The starting design was a nanobody modelled against a largely helical surface of a phage gp6-like head-tail connector protein from Candidatus Saccharibacteria, with all three CDR loops engaged.

Target: MDYLERAKLINKVIEDGHEIIDKMRPISKLSELEELALDIDSYADFVNENFGEPSDVSDGKWCSLMTSLYVALDWKRNSLYPENSDYEPTQNLAKQFMDGFIDELDGESWV

Starting nanobody: EVQLVESGGGLVQPGGSLRLSCAASGFFFSFNPMSWVRQAPGKGLEWVATIYPDGIVKYYVDSVKGRFTISRDNAKKSLYLQMNSLRAEDTAVYYCARLYTGPGTVDVEEIIRHRGQGTLVTVSS

Structure prediction before any mutation:
């Protein structure tokens, strides 16, 4: 894979990651979040298909990114339960984890 | 075809230890959070622990904190649960699970994407 092709695939990972979070933020129903979770699985498959070969160091960075994404998904789900819909600490954590994924996605060197 | 195969259950005395294992296949294990859930006799499913792809971020139900340790080996596509200081109330069928979402107080049945057949842990004098 040449440097330009790699840069394009990395940019797509970044763009698709932003799109996932943009979709996640306004979700108010668990069923919509389940649909997004399938998109997240497809995103993980795309990253693995293009960057998931046996470099354990590269896998470590990608595993950290996937951890951040799935943690954000899980706290978003917690924020949607009726007992949490008006509970500010859980709403704030969901926002913090979504923001944290974006910060990791934008701030890392994905060479 | 997704498969999750649990092992390591058995009969132990209170205060004893067991290590559960789960072999995973049919999905990309390394990028997926993995969980243990359990079902005590006559009870509903209870979430026990979740471990995230990095193997570092982990959550536990309060009743097992300090006694149970979840771990994973991404190269071997394997999930583990080390159970120490076992109590009678830990008696259950333990399932390796891929959940739609991680820890919470929700009905676990609604968030299970995949689980295995389970392995029985009996803690009795």
């Amino acid at each position: 894979m040449d440097y330009l092709e790699r840069a394009k695939l990395i940019n797509k990972v970044i763009e698709d990651g932003h799109e996932i979070i943009d979709k996640m933020r306004p979700i108010s129903k668990l069923s919509e979040l389940e649909e997004l979770a399938l998109d997240i699985d497809s995103y993980a498959d795309f990253v693995n298909e293009n960057f998931g070969e046996p470099s354990d160091v590269s896998d470590g960075k990608w595993c950290s990114l996937m951890t951040s994404l799935y943690v954000a998904l899980d706290w978003k789900r917690n924020s949607l339960y009726p007992e949490n819909s008006d509970y500010e600490p859980t709403q704030n954590l969901a926002k913090q984890f979504m923001d944290g994924f974006i910060d990791e996605l934008d701030g890392e060197s994905w060479v | 075809e997704v498969q999750l195969v649990e092992s390591g259950g058995g009969l132990v005395q209170p205060g004893g230890s067991l290590r559960l294992s789960c072999a995973a296949s049919g999905f990309f294990f390394s990028f997926n959070p993995m969980s243990w859930v359990r079902q005590a006799p006559g009870k509903g499913l209870e979430w026990v622990a979740t471990i995230y792809p990095d193997g570092i971020v982990k959550y536990y139900v309060d009743s097992v904190k300090g006694r149970f340790t979840i771990s994973r080996d991404n190269a071997k596509k394997s999930l583990y649960l080390q159970m120490n200081s076992l109590r009678a109330e830990d008696t259950a069928v333990y399932y390796c699970a891929r959940l739609y979402t991680g820890p919470g107080t929700v009905d676990v049945e609604e968030i299970i994407r995949h689980r295995g057949q389970g392995t029985l842990v009996t803690v009795s004098s």

Numbering is sequential along each chain. In CDR1, F31 lay in a mostly hydrophobic patch around target W62 and M66. CDR2 rested on the target helix bearing T67 and Y70, while CDR3 made polar contacts with target D74 and D41. All structures and outcomes here were computed, not measured.

The first step was Y100M in CDR3, where the tyrosine grazed target A37, L73 and D74. Following this replacement, the nanobody was predicted to bind about as strongly as before. Methionine settled against target Y70 and L73, and binder P103 met target W75, but the added packing brought no clear gain. The start remained the working design.

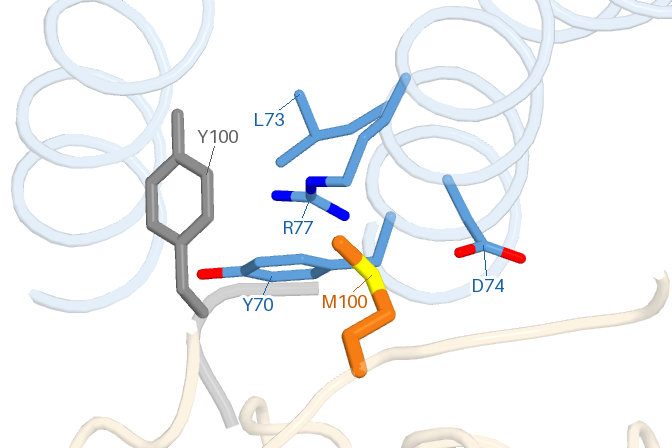
Y100M near target Y70, L73, D74 and R77 (blue), with the old binder laid onto the new pose, the old side chain gray and the new one orange. Dashes in these pictures mark polar contacts in a single prediction; the text follows the consensus of the predictions, so the two can differ.

F31W enlarged the CDR1 ring that lay against target A44, V47, N48, W62, C63 and M66. Here the replacement sharply lowered predicted binding and was discarded. The nanobody could no longer be placed reliably, perhaps because the indole was too bulky for the patch.

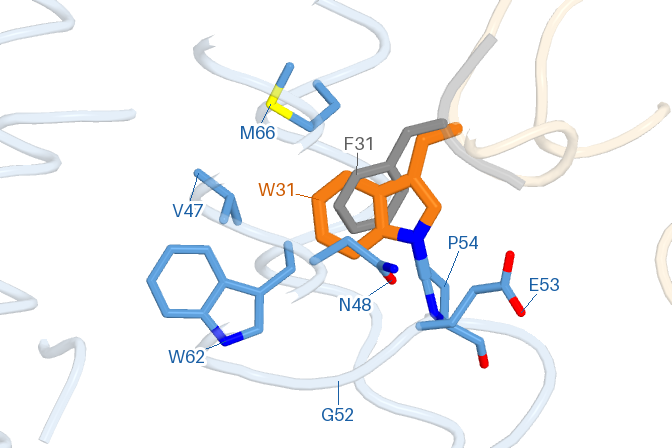
F31W among target V47, N48, W62 and M66.

In CDR2, Y52L replaced a tyrosine that contacted target T67, Y70 and V71 and hydrogen-bonded to D74. Carrying leucine, the modelled complex appeared far less stable than the working design, so tyrosine stayed. No dependable pose emerged. Leucine lacks both the ring and the hydroxyl, and either loss may have mattered.

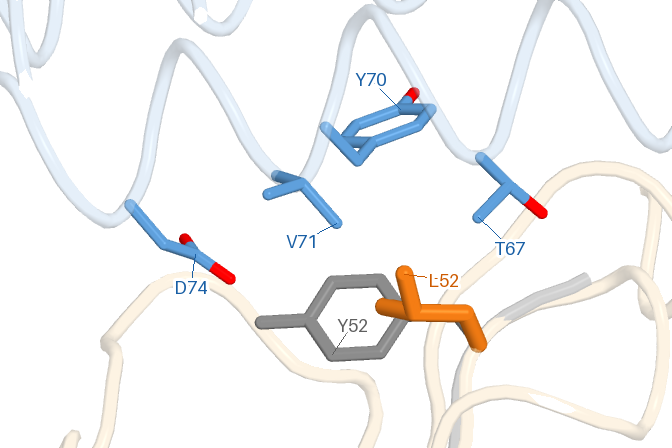
Y52L laid onto the earlier pose, beside target T67, Y70, V71 and D74.

R113F exchanged the CDR3 arginine that formed a salt bridge with target D41. With phenylalanine in place, predicted binding fell steeply, and arginine was retained. The variant's position was uncertain, but a neutral ring cannot pair with a carboxylate as arginine does, which probably contributed.

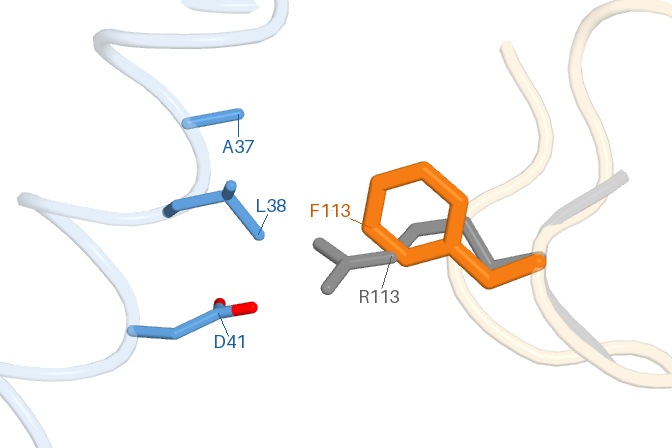
R113F laid onto the earlier pose, near target A37, L38 and D41.

F31K put a flexible, charged side chain where the phenyl ring met target V47, W62 and M66. The resulting nanobody was expected to bind far more weakly and was set aside. It found no convincing orientation, plausibly because burying a charge among those residues is costly.

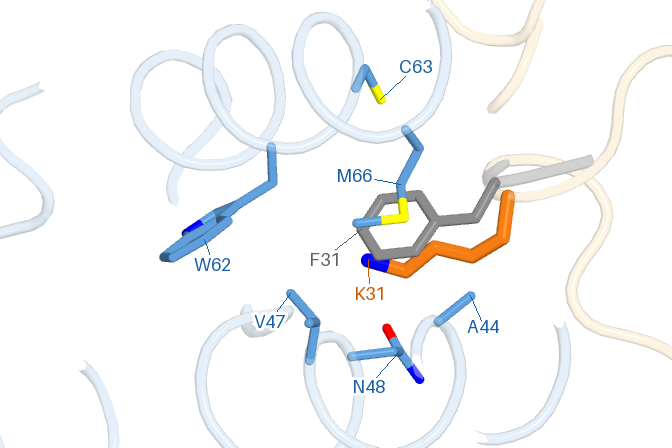
F31K laid onto the earlier pose, among target A44, V47, W62 and M66.

P53F changed the CDR2 proline resting on target M66 and T67. This lowered computed binding greatly, so proline was kept. There was no trustworthy pose to inspect, though the larger ring may have crowded the helix, or the loop may have needed proline's rigidity.

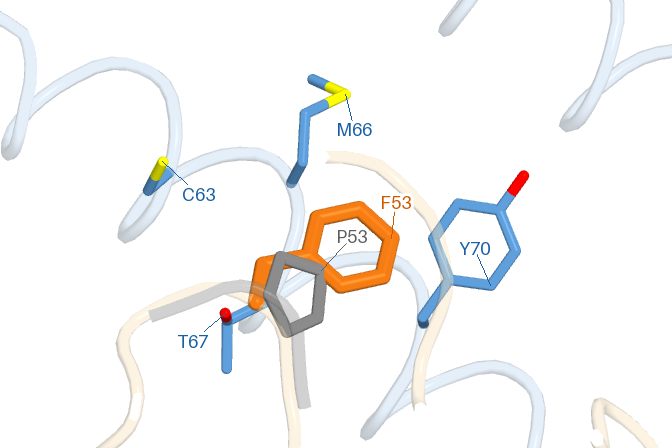
P53F beside target C63, M66, T67 and Y70.

In CDR1, P33Y replaced the proline lying against target Y70. The modelled complex carrying tyrosine looked much less stable than the working design and was dropped. Its geometry was unresolved, and a lack of room beside Y70 is only one possible cause.

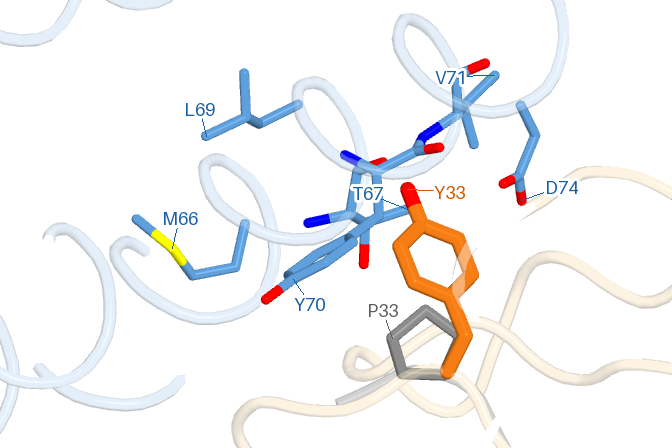
P33Y laid onto the earlier pose, near target T67, Y70, V71 and D74.

P33F offered target Y70 a ring without the hydroxyl in place of the same proline. With phenylalanine there, predicted binding again fell a long way, and proline stayed. The placement was once more unreliable, suggesting that tyrosine's hydroxyl had not been the main problem.

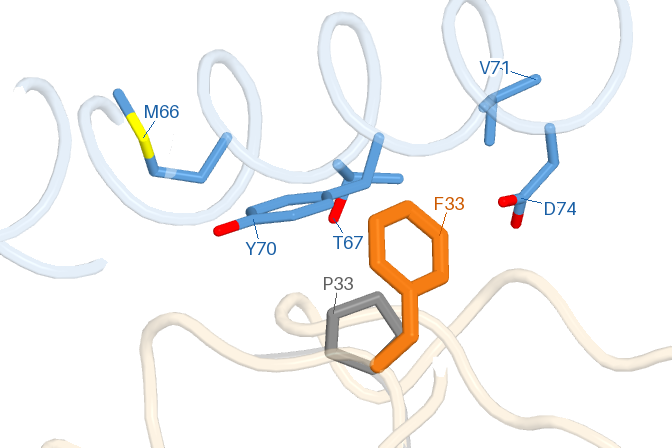
P33F laid onto the earlier pose, near target M66, T67 and Y70.

G104K added a side chain at a CDR3 glycine with no consistent target contact. Following this replacement, the nanobody was predicted to bind about as well as before. Lysine reached target N78, probably too peripheral a contact to matter, and was not carried forward.

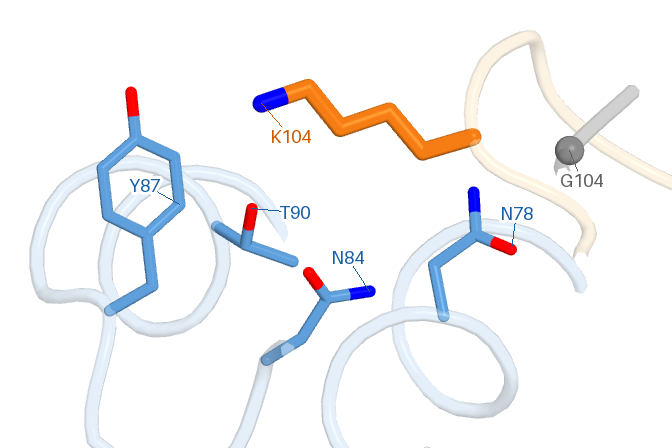
G104K with target N78, N84, Y87 and T90.

F28S shrank the CDR1 residue that leaned on target N48. Here the replacement raised predicted binding, and the variant became the working design. Serine stayed against N48 and hydrogen-bonded to both it and target D45. A small hydroxyl group likely suited this polar spot better than a hydrophobic ring.

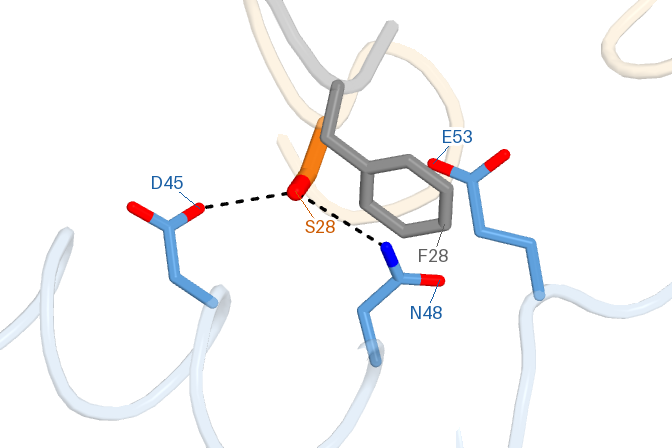
F28S beside target D45, N48 and E53.

On that background, I111D altered a CDR3 isoleucine that brushed target R77 and Y81. Carrying aspartate, the modelled complex appeared about as stable as the working design, which was left unchanged. Aspartate found no lasting partner, and binder Y59 lost a hydrogen bond to target W75, suggesting that neither this bond nor the isoleucine was essential.

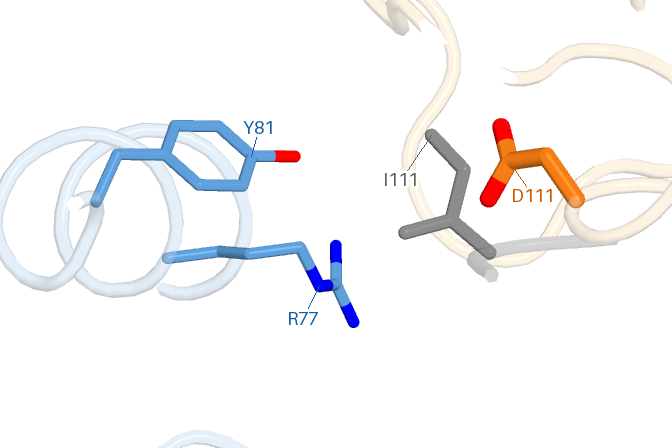
I111D near target R77 and Y81.

P33I put a branched aliphatic residue in place of the proline against target Y70. With isoleucine in place, computed binding dropped heavily, and the replacement was rejected. No well-defined pose remained, so hydrophobicity alone apparently could not stand in for proline.

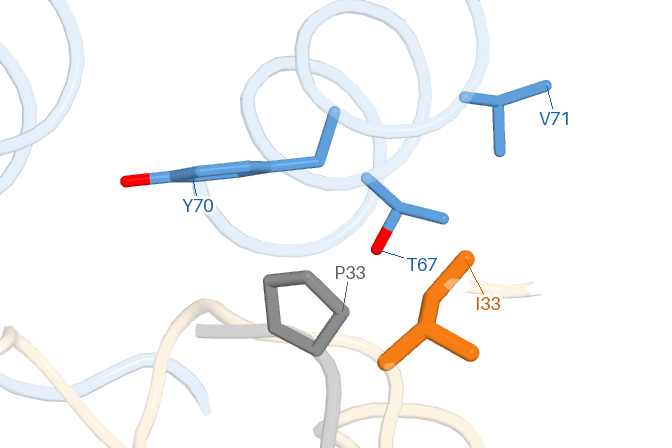
P33I beside target T67, Y70 and V71.

Y100R revisited the CDR3 tyrosine, now only skimming target A37 and L73. Following this replacement, the nanobody was predicted to bind more strongly, and R100 joined S28 in the working design. Arginine made only glancing contacts with target E34, A37, L38, L73 and R77, which do not explain the gain. Attraction to the acidic surface around E34, which neither tyrosine nor methionine offered, is a possibility.

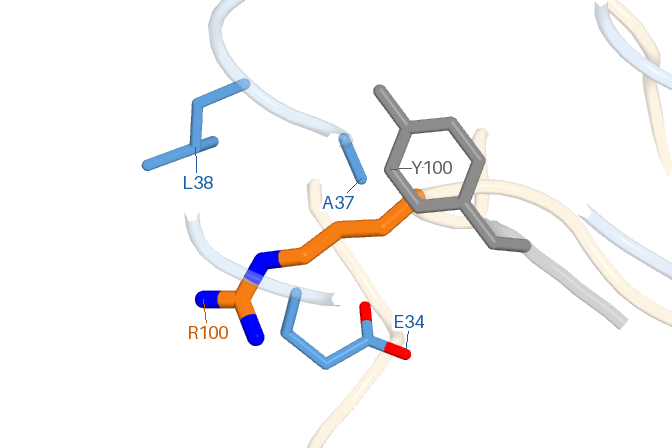
Y100R near target E34, A37 and L38, with the old binder laid onto the new pose.

F31I replaced the CDR1 ring, which now touched target V47, N48, G52, W62, C63 and M66. This lowered predicted binding severely, so phenylalanine remained. Isoleucine contacted target A44, N48 and M66 but lost the others, presumably because it was too short to fill the patch.

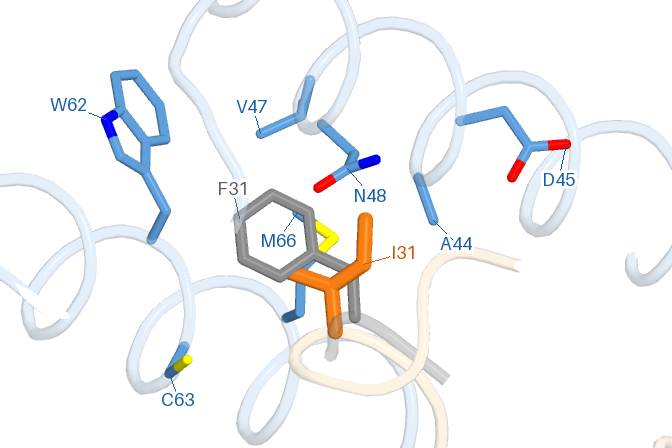
F31I among target A44, V47, N48, W62, C63 and M66.

I111L moved the branch point of a CDR3 side chain that now lightly met target E34. With leucine, the modelled complex seemed as stable as the working design, and isoleucine was kept. Leucine merely grazed target Y81, consistent with a position on the fringe of the interface.

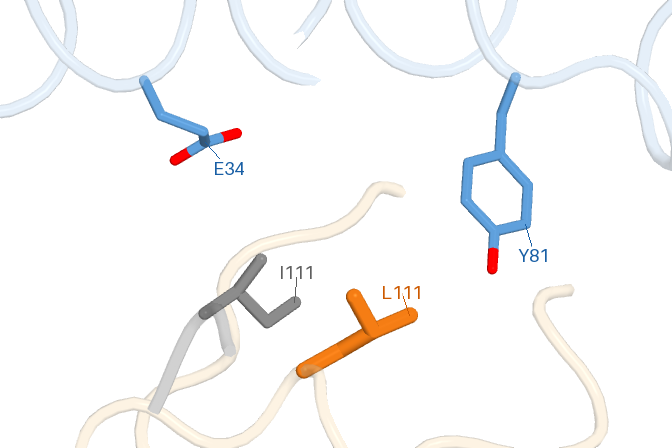
I111L with target E34 and Y81.

P33N substituted a small polar residue for the proline on target Y70. With asparagine in place, predicted binding fell sharply, and the working design stood. Asparagine still lay against Y70, while binder Y59 lost its hydrogen bond to target W75. I111D had shed that bond harmlessly, so the contacts explain little. Since every replacement at position 33 fared badly, proline's compact shape or backbone constraint probably mattered.

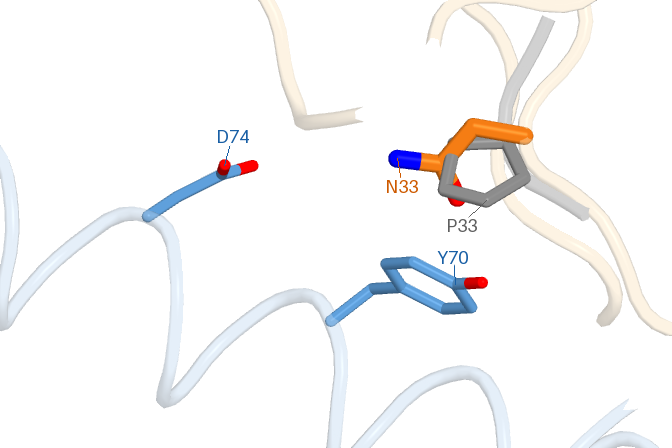
P33N beside target Y70 and D74.

The best design overall carried F28S and Y100R and had a confidently modelled interface, with predicted binding far better than at the start.

Final nanobody: EVQLVESGGGLVQPGGSLRLSCAASGFSFSFNPMSWVRQAPGKGLEWVATIYPDGIVKYYVDSVKGRFTISRDNAKKSLYLQMNSLRAEDTAVYYCARLRTGPGTVDVEEIIRHRGQGTLVTVSS

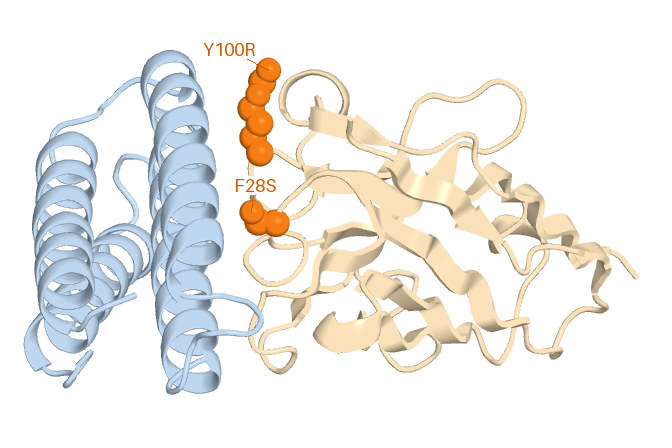
The final complex, with the target pale blue, the binder pale orange and the side chains that differ from the start as orange spheres.

Against this target, the predictions favored a closely fitted binder core: phenylalanine at 31 for the patch around target W62 and M66, prolines at 33 and 53 against the helix, and tyrosine at 52 reaching target D74. Around that core they favored polar side chains, with serine at 28 for target D45 and N48, arginine at 113 for target D41, and arginine at 100 near target E34. Binder positions 104 and 111 were indifferent to the replacements tried. The predictions argued against resizing or charging F31, exchanging either proline, trading Y52 for an aliphatic residue, or giving up the salt bridge at 113.